# Tuning an antibody Fv against a Bacillales UPF0223 protein

The target is the UPF0223 protein B1NLA3E_05775 from Bacillales, possibly just one domain of it.

Target sequence: MEYQYPIEIDWSTNEIVDVIKFFECVEKGYEKGIDREELMKAYRRFKEIVPGKAQEKKICAEFEETSGFSPYLTVKAGKESNGLKIIKMKKR

Starting Fv: VH: EVQLQESGPSLVKPSQTLSLTCSVTGDSVSGAAWSWIRKFPGNKLEYMGYISTRGRTYYHPSLKSRISITRDTSKNQYYLQLNSVTTEDTATYYCARWGMAYWGQGTSVTVSS VL: DIVLTQSPATLSVTPGDSVSLSCRASQSILIALHWYQQKSHESPRLLIKYALMLHSGIPSRFSGSGSGTDFTLSINSVETEDFGMYFCQQSLSKPSTFGGGTKLEIK

Computed backbone of the complex, before any changes:
Amino acid sequence: MEYQYPIEIDWSTNEIVDVIKFFECVEKGYEKGIDREELMKAYRRFKEIVPGKAQEKKICAEFEETSGFSPYLTVKAGKESNGLKIIKMKKR
Amino acid sequence: EVQLQESGPSLVKPSQTLSLTCSVTGDSVSGAAWSWIRKFPGNKLEYMGYISTRGRTYYHPSLKSRISITRDTSKNQYYLQLNSVTTEDTATYYCARWGMAYWGQGTSVTVSS
Amino acid sequence: DIVLTQSPATLSVTPGDSVSLSCRASQSILIALHWYQQKSHESPRLLIKYALMLHSGIPSRFSGSGSGTDFTLSINSVETEDFGMYFCQQSLSKPSTFGGGTKLEIK
């Protein structure tokens, strides 16, 4: 679906919003850049909602296939940044 | 400043194939999913399908037997092919990028003898 | 297919009025409901995504609410540039579907 953030039916409204906020942080990383702490806060909340690695990989792969943005690489850049305040991503 | 522009014939005869091109600037066709949407007379919108970053397609079930969405990444274009058209396929056709914030201006296609 | 029913079909108002447009889904779509504006001879313009999230660059007089099956687009103090067609779209279930639209016109 063109406007499909991956959504699980058993999520509450607040959980859906918080997952979308995480994906929006990923999008911002590929646009103007995203504040590292904002990204990592959104990611920690995403992991509370999606704690399993297999489900996380599936959801993030579905998002990347349609959006072109990689949640994995964006979070990796956030984790590995040495003093960077802003995470800026480039598409492959 | 992603921009999309549809092009193709404005008139197609029944039973023929409708072929449309969407030309993209400001983004890479391989870097997102891209959609076709049409608007019938009377303001009814229909989501027709998309092609993903991996080249996978999704088609509306009612169109699946006669629709094809393809792309040419070297030309930064993607395409709609709709076979065996009837007058019911008369519509304005739009191309759009994942996120639905970037649309082409639309191209009017009439299917008539 | 999930059917979206928009009401009213036409809404006639004077600039400065505040209005609410309804979109009702035939089954729950959670918050996977998006609102578009389309003026004559223009392409659709995304206003609200996921029922309540204002798209970047859209004036704050637009807002969305609802979840499940009942959704509302609100325009606080309609301006002259707001007249046109408004559509809702659901993206939870394939195929994605649109409502029939509400025409917002000057009284």
């Amino acid at each position: 679906m063109e406007y499909q953030y991956p959504i699980e039916i058993d999520w509450s409204t607040n959980e859906i919003v918080d997952v979308i906020k995480f994906f929006e942080c990923v999008e911002k990383g590929y646009e103007k850049g995203i504040d590292r702490e904002e990204l990592m806060k959104a990611y920690r909340r995403f992991k509370e909602i999606v704690p399993g690695k297999a489900q996380e990989k599936k959801i993030c792969a579905e998002f990347e296939e349609t959006s072109g943005f990689s949640p994995y690489l964006t979070v990796k850049a956030g984790k590995e940044s040495n003093g960077l305040k802003i995470i800026k991503m480039k598409k492959r | 400043e992603v921009q999309l522009q549809e092009s193709g014939p404005s008139l197609v005869k029944p039973s023929q194939t409708l072929s449309l091109t969407c030309s993209v600037t400001g983004d890479s066709v391989s870097g997102a999913a891209w959609s076709w949407i049409r608007k019938f007379p009377g303001n009814k919108l229909e989501y027709m399908g998309y092609i993903s970053t991996r080249g996978r397609t999704y088609y509306h079930p009612s169109l699946k037997s006669r629709i094809s969405i393809t792309r040419d990444t070297s030309k930064n274009q993607y395409y709609l092919q709709l076979n065996s058209v009837t007058t019911e396929d008369t519509a304005t056709y739009y191309c759009a990028r994942w996120g639905m914030a970037y649309w082409g201006q639309g191209t009017s296609v009439t299917v008539s003898s | 297919d999930i059917v979206l029913t928009q009401s009213p079909a036409t809404l006639s108002v004077t600039p400065g009025d505040s209005v609410s447009l309804s979109c009702r889904a035939s089954q729950s779509i959670l918050i996977a409901l998006h609102w578009y504006q389309q003026k004559s001879h223009e392409s659709p313009r995304l206003l609200i995504k996921y029922a309540l999230m204002l798209h970047s660059g859209i004036p704050s007089r637009f807002s969305g609410s609802g979840s499940g099956t009942d959704f509302t687009l609100s325009i606080n103090s309609v301006e002259t540039e707001d007249f046109g067609m408004y559509f809702c779209q659901q993206s939870l279930s394939k195929p994605s579907t649109f409502g029939g639209g509400t025409k917002l016109e000057i009284k």

Binding effects here are judged from predicted structures of the complex, so structures and outcomes alike are computed, not measured. Residues are numbered sequentially along each chain. H: and L: mark the antibody's heavy and light chains, and unprefixed residues belong to the target.

The heavy chain grips a helix end, with H:Ser52, H:Thr53, H:Arg54 and H:Arg56 gathered around Glu65, while H:Asp27 and H:Gly31 hold Lys91. H:Trp98 lies against Tyr5, Glu27, Phe63, Thr66 and Ser67. The light chain covers a largely hydrophobic patch including Ile7, Ile16 and Ile20, and both chains meet the target's N-terminal segment.

## L:Leu30 to Thr and L:Tyr50 to Arg

This mutant is predicted to be strongly deleterious, and no reliable binding mode emerges. L:Leu30 in CDR-L1 had covered Ile9 and Ile16, while L:Tyr50 in CDR-L2 touched Tyr5, Ile7 and Ile20. More polar side chains probably suit this greasy surface poorly.

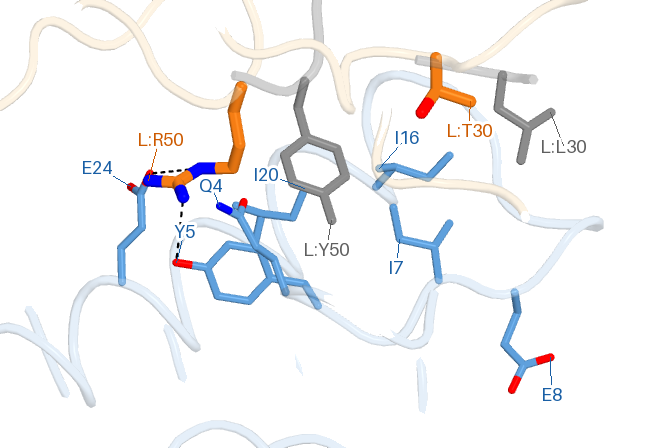
L:Tyr50 to Arg and L:Leu30 to Thr near Tyr5, Ile7, Ile16 and Ile20, with old side chains gray, new ones orange and target residues blue. The close-ups each come from a single predicted structure, whose polar contacts are dashed; a bond that most other predictions lack is treated as absent in the text.

## H:Gly31 to Asn and H:Gly99 to Phe

Computed binding goes down sharply. H:Asn31 touches Lys91 without glycine's backbone hydrogen bond. In CDR-H3, H:Phe99 reaches Gln4, Tyr5, Glu27, Phe63 and Ser67, but H:Trp98 loses Glu27 and H:Ser52 its bond to Glu65. The added ring may compete with the tryptophan for space.

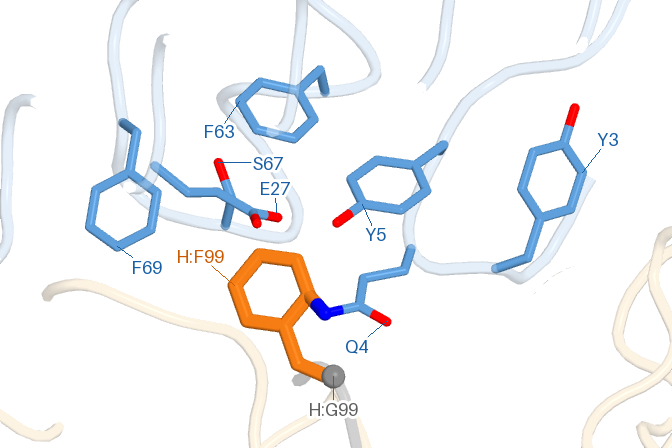
H:Gly99 to Phe among Gln4, Tyr5, Glu27 and Phe63.

## H:Ser30 to Trp, H:Arg97 to His and L:Lys49 to Leu

Together these are expected to reduce affinity greatly. H:Trp30 finds no lasting contact. H:His97 removes a positive charge near Lys91, but framework residue L:Leu49 cannot keep lysine's salt bridge to Glu24, a plausible cost. H:Trp98 also stops hydrogen bonding to Thr66.

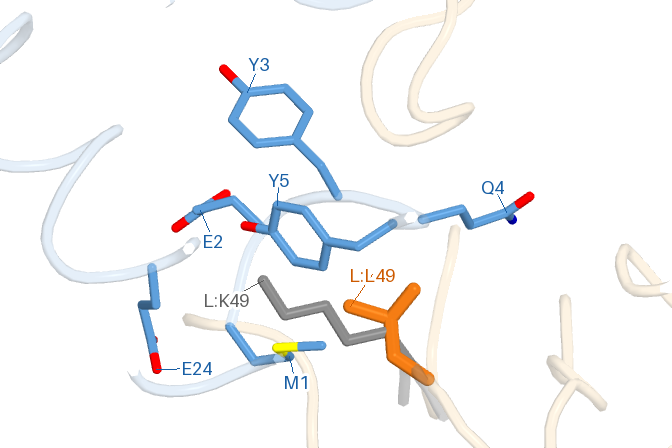
L:Lys49 to Leu near Tyr3, Tyr5 and Glu24.

## H:Tyr58 to Arg, L:Tyr50 to Phe and L:Ser91 to Asp

The combination is predicted to be neutral, so the starting design stays. L:Phe50 gives up the hydrogen bond to Tyr5's backbone but still covers Tyr5, Ile7 and Ile20, suggesting the ring matters more than the hydroxyl. L:Asp91 in CDR-L3 adds a possibly compensating bond to Gln4's backbone, and H:Arg58 only grazes Glu2.

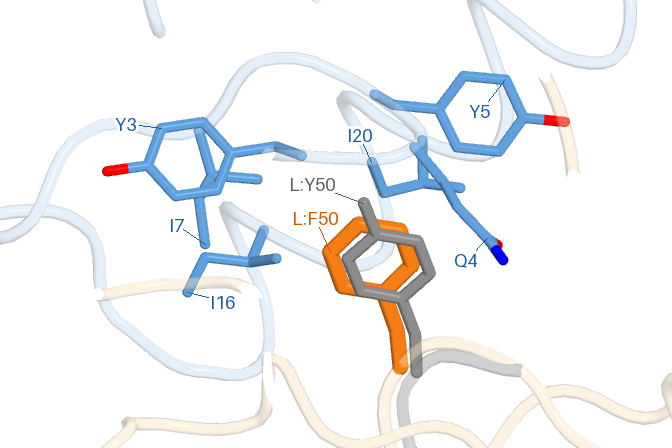
L:Tyr50 to Phe beside Tyr5, Ile7 and Ile20.

## H:Gly31 to Ser, H:Ala32 to Phe and H:Arg97 to Gly

This mutant underperforms badly in silico. H:Ser31 keeps the backbone bond to Lys91, H:Phe32 presses against Ser67, Phe69 and Lys91, and H:Gly97 makes no stable contact. H:Trp98 gains Phe69 but loses Tyr5, Phe63 and its Thr66 bond, as though new bulk or a looser CDR-H3 has displaced it.

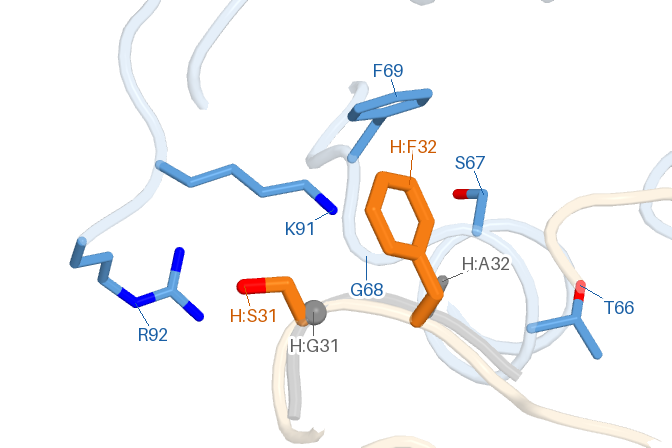
H:Ala32 to Phe and H:Gly31 to Ser near Ser67, Phe69 and Lys91.

## H:Tyr50 to His and H:Arg54 to Lys

These CDR-H2 edits are predicted to improve binding, and both carry forward into the best design so far. H:Tyr50 had bonded to Met1's backbone, whereas the smaller H:His50 rests against Tyr3. H:Lys54 still touches Glu65 but without arginine's salt bridge. A better fit for the N-terminal segment may explain the gain, though neither edit is tested alone.

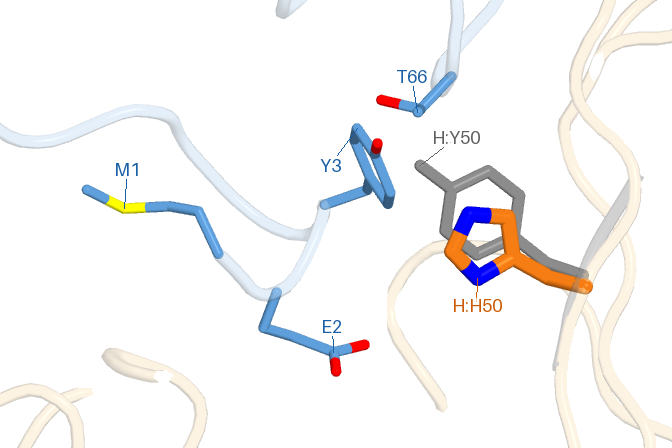
H:Tyr50 to His near Met1 and Tyr3.

## H:Ala32 to Gln, L:Lys49 to Phe and L:Ser91 to His

A large drop in affinity is expected. H:Gln32 bonds to Ser67's backbone and L:His91 to Gln4, but L:Phe49 trades lysine's contacts with Glu24 and Tyr5 for Met1. H:Gly31 loses its Lys91 bond, and H:Trp98 leaves Tyr5 and Glu27. The new hydrogen bonds apparently cannot repay those losses.

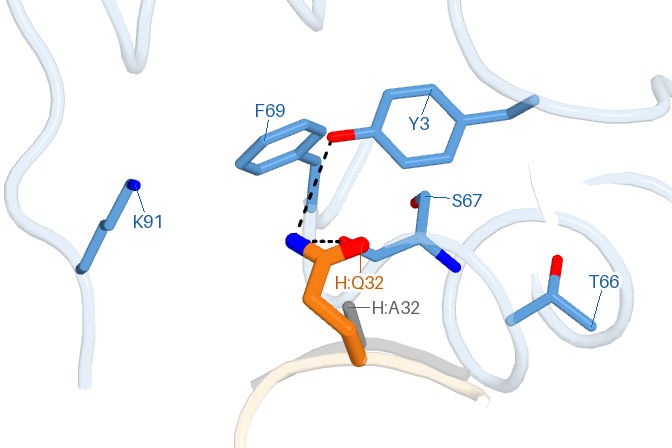
H:Ala32 to Gln near Ser67 and Lys91.

## H:Ser52 to Ala, H:Trp98 to Gly and L:Leu30 to Phe

Computed binding collapses, leaving no trustworthy pose. H:Ala52 lacks the hydroxyl that bonded to Glu65, and L:Phe30 puts a ring where leucine met Ile9 and Ile16. The likeliest cause is losing H:Trp98, whose broad indole linked the N-terminal segment to the helical surface.

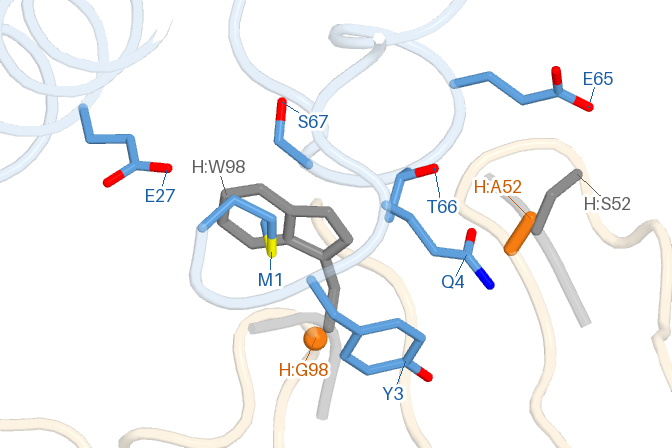
H:Trp98 to Gly and H:Ser52 to Ala near Tyr3, Glu27, Glu65 and Thr66.

## H:Gly99 to Ala, L:Leu30 to Gln and L:His34 to Tyr

This set is predicted to impair binding. H:Ala99 makes only glancing contact, while L:Gln30 bonds to Ile9's backbone but leaves Ile16. L:Tyr34 leans on Gln4 more than histidine did, and may crowd L:Lys49, which loses its hold on Tyr5.

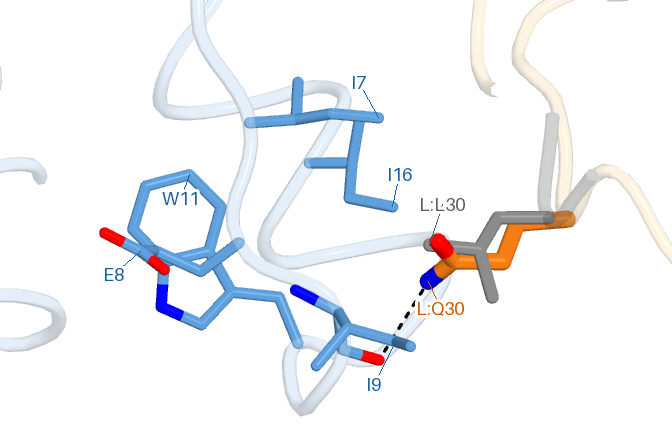
L:Leu30 to Gln beside Ile9 and Ile16.

## H:Ala33 to Leu, H:Gly99 to Asn and L:Ser96 to Pro

The mutant outperforms in silico, and all three edits join the best design so far. H:Leu33 in CDR-H1 keeps alanine's backbone bond to Thr66 and extends to Tyr3. L:Pro96 meets Tyr3 where serine made no lasting contact, and L:Gln89 now hydrogen bonds to it. H:Asn99 just brushes Gln4 and Glu27.

Enclosing Tyr3 from both chains seems to outweigh the loss of H:Trp98's Tyr3 contact and Thr66 bond, and of L:Lys49's bond to Tyr5.

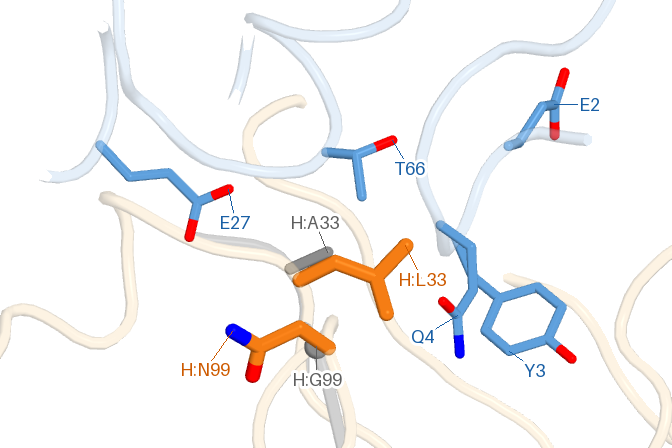
H:Ala33 to Leu and H:Gly99 to Asn near Tyr3, Gln4, Glu27 and Thr66.

## H:Leu33 to Pro and L:Tyr50 to Asn

The pair is predicted to be severely deleterious, with no dependable placement on the target. Proline has no backbone NH, which could break the bond to Thr66, and asparagine cannot replace a ring over Tyr5, Ile7 and Ile20. Either might be enough.

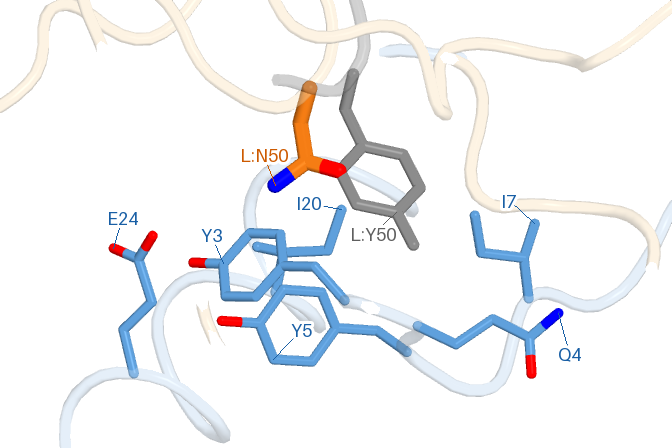
L:Tyr50 to Asn beside Tyr5, Ile7 and Ile20.

## L:Leu30 to Ile and L:Ser93 to Arg

Computed binding holds about level, and neither edit is kept. L:Ile30 touches Ile9 instead of Ile16, exchanging one hydrophobic partner for another. L:Arg93, like serine, finds no regular partner, and H:Ser52 sits less snugly against Glu65.

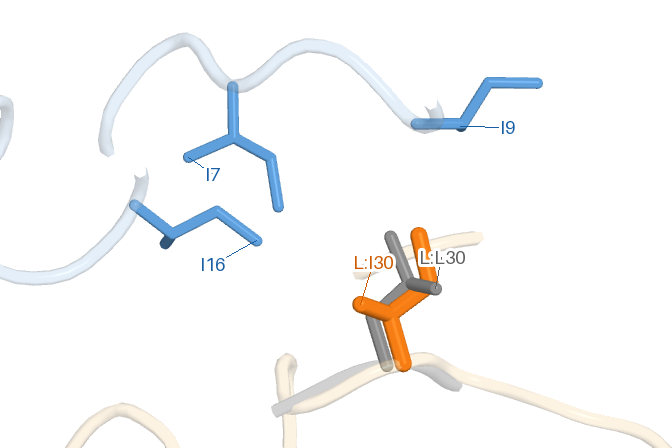
L:Leu30 to Ile near Ile9 and Ile16.

## H:Lys54 to Arg and L:Ala32 to Asn

Affinity is expected to fall. H:Arg54 restores its salt bridge to Glu65, but H:Ser52 loses that residue and H:Tyr47 loses Tyr3. L:Asn32, like alanine, only skims Ile7. The salt bridge may come at the expense of neighboring contacts, although the asparagine could also contribute.

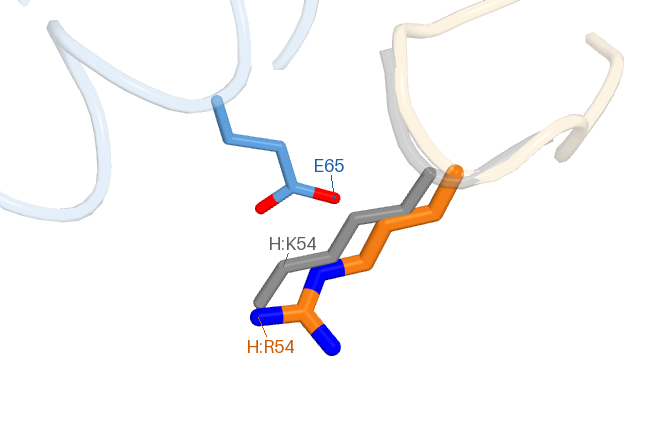
H:Lys54 to Arg beside Glu65.

## H:Arg97 to Ile and L:Ser91 to Arg

These edits are predicted to impair binding heavily. H:Ile97 removes the like charge near Lys91 but adds no contact. L:Arg91 keeps Gln4 and loses Tyr3, as do H:Leu33, H:Tyr47 and H:His50. The long arginine probably disrupts the pocket around Tyr3.

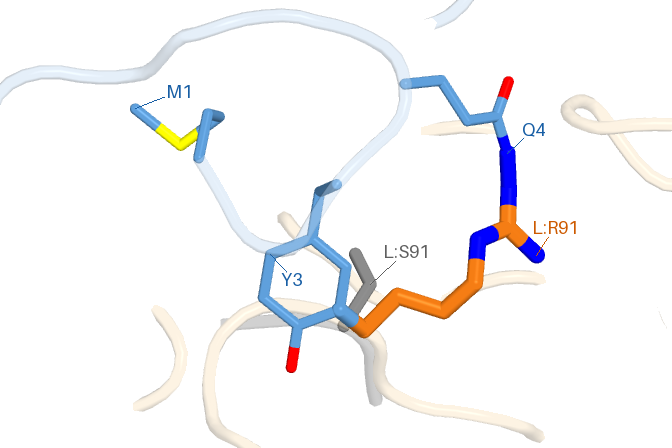
L:Ser91 to Arg near Tyr3 and Gln4.

## H:Arg56 to Phe and L:Ile31 to Val

This mutant underperforms in silico. L:Val31 retains isoleucine's contacts with Thr13 and Ile16, so suspicion falls on H:Phe56, which forfeits the salt bridge to Glu65. H:Ser52's bond and H:Thr53's backbone pairing with that glutamate disappear too.

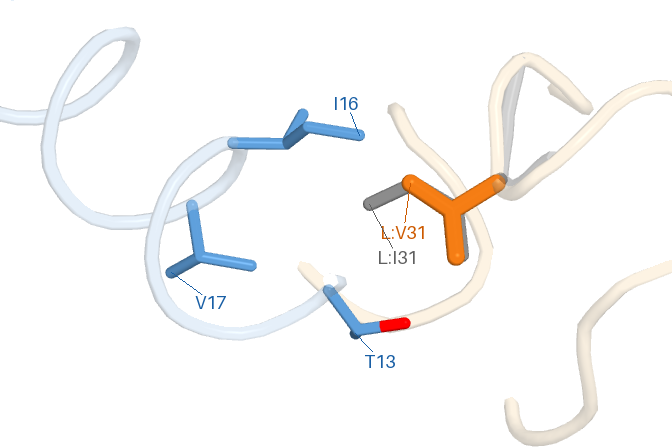
L:Ile31 to Val beside Thr13 and Ile16.

## H:Gly31 to Glu and L:Ser91 to Asp

Computed binding goes down. H:Glu31 keeps the Lys91 bond, adding a salt bridge to Arg92 and a backbone bond to Gly68, while L:Asp91 bonds to Gln4. However, H:Thr53 loses its backbone pairing with Glu65, and L:Gln89 its bond to Tyr3. Gains at the edge may be pulling the central contacts out of line.

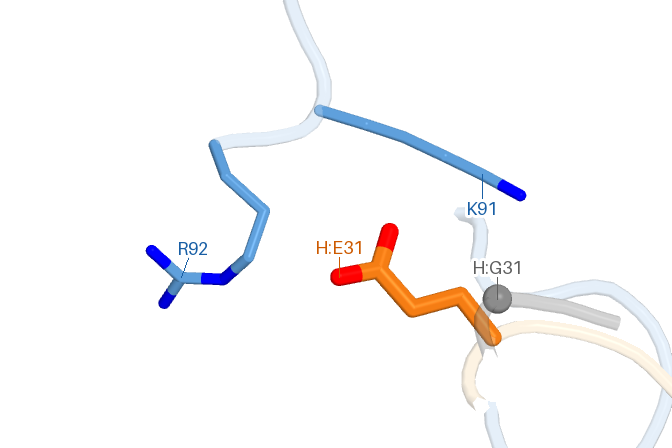
H:Gly31 to Glu near Lys91 and Arg92.

## L:Ile31 to Ser and L:Lys94 to Asp

Both together are expected to reduce affinity. L:Ser31 hydrogen bonds to Thr13 but gives up hydrophobic contact with Ile16. L:Asp94 reverses the charge that paired with Glu2, losing that salt bridge. H:Ser52 and H:Thr53 also loosen their grip on Glu65, a distant change these contacts do not explain.

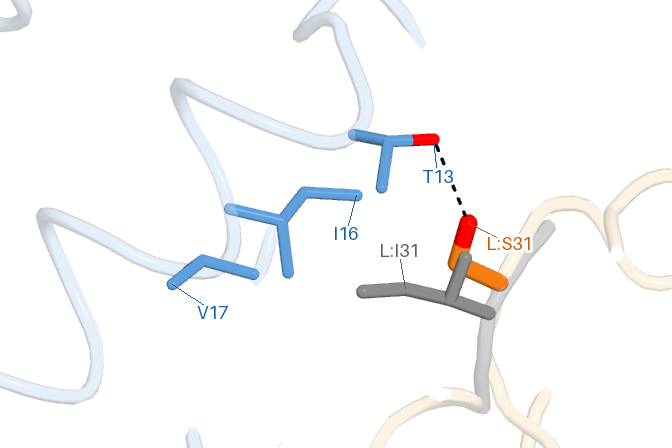
L:Ile31 to Ser near Thr13 and Ile16.

## The final design

The best design overall carries H:Ala33 to Leu, H:Tyr50 to His, H:Arg54 to Lys, H:Gly99 to Asn and L:Ser96 to Pro. It outperforms the start in silico, with a confidently predicted interface.

Final Fv: VH: EVQLQESGPSLVKPSQTLSLTCSVTGDSVSGALWSWIRKFPGNKLEYMGHISTKGRTYYHPSLKSRISITRDTSKNQYYLQLNSVTTEDTATYYCARWNMAYWGQGTSVTVSS VL: DIVLTQSPATLSVTPGDSVSLSCRASQSILIALHWYQQKSHESPRLLIKYALMLHSGIPSRFSGSGSGTDFTLSINSVETEDFGMYFCQQSLSKPPTFGGGTKLEIK

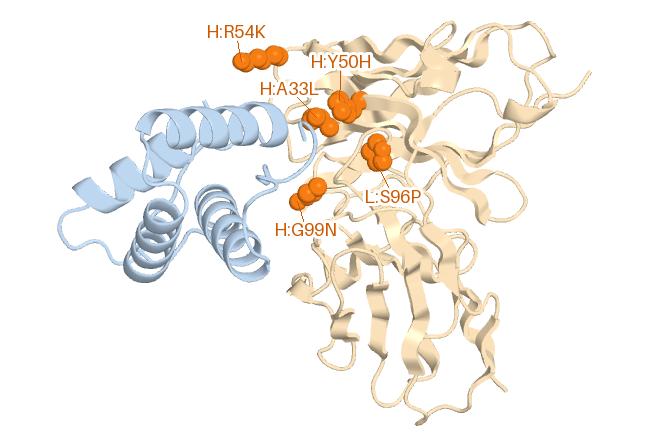
The final complex, with the target pale blue, the binder pale orange and side chains that differ from the start as orange spheres.

## What this target wants

Since the edits come in groups, preferences at single positions are inferences. The predictions favor enclosing Tyr3 with H:Leu33, H:Tyr47, H:His50 and L:Pro96, a hydrogen bond from L:Gln89 and a small residue at L:91. They also favor the large H:Trp98 spanning Tyr5, Glu27 and Phe63, an aromatic ring at L:50, and aliphatic side chains at L:30 and L:31 for the isoleucine-rich patch.

The preferred polar anchors are H:Ser52, H:Thr53 and H:Arg56 around Glu65, H:Leu33's backbone at Thr66, and H:Asp27 and H:Gly31 at Lys91. Positive charges at L:49 and L:94 complement Glu24 and Glu2.

The predictions disfavor bulk at H:32 and L:91, a ring at H:99, proline at H:33 and polar replacements over the hydrophobic patch. Every mutant replacing H:Arg97 also fares much worse, despite that residue's like charge near Lys91. Above all, they favor new contacts that leave the hold on Tyr3 and Glu65 intact.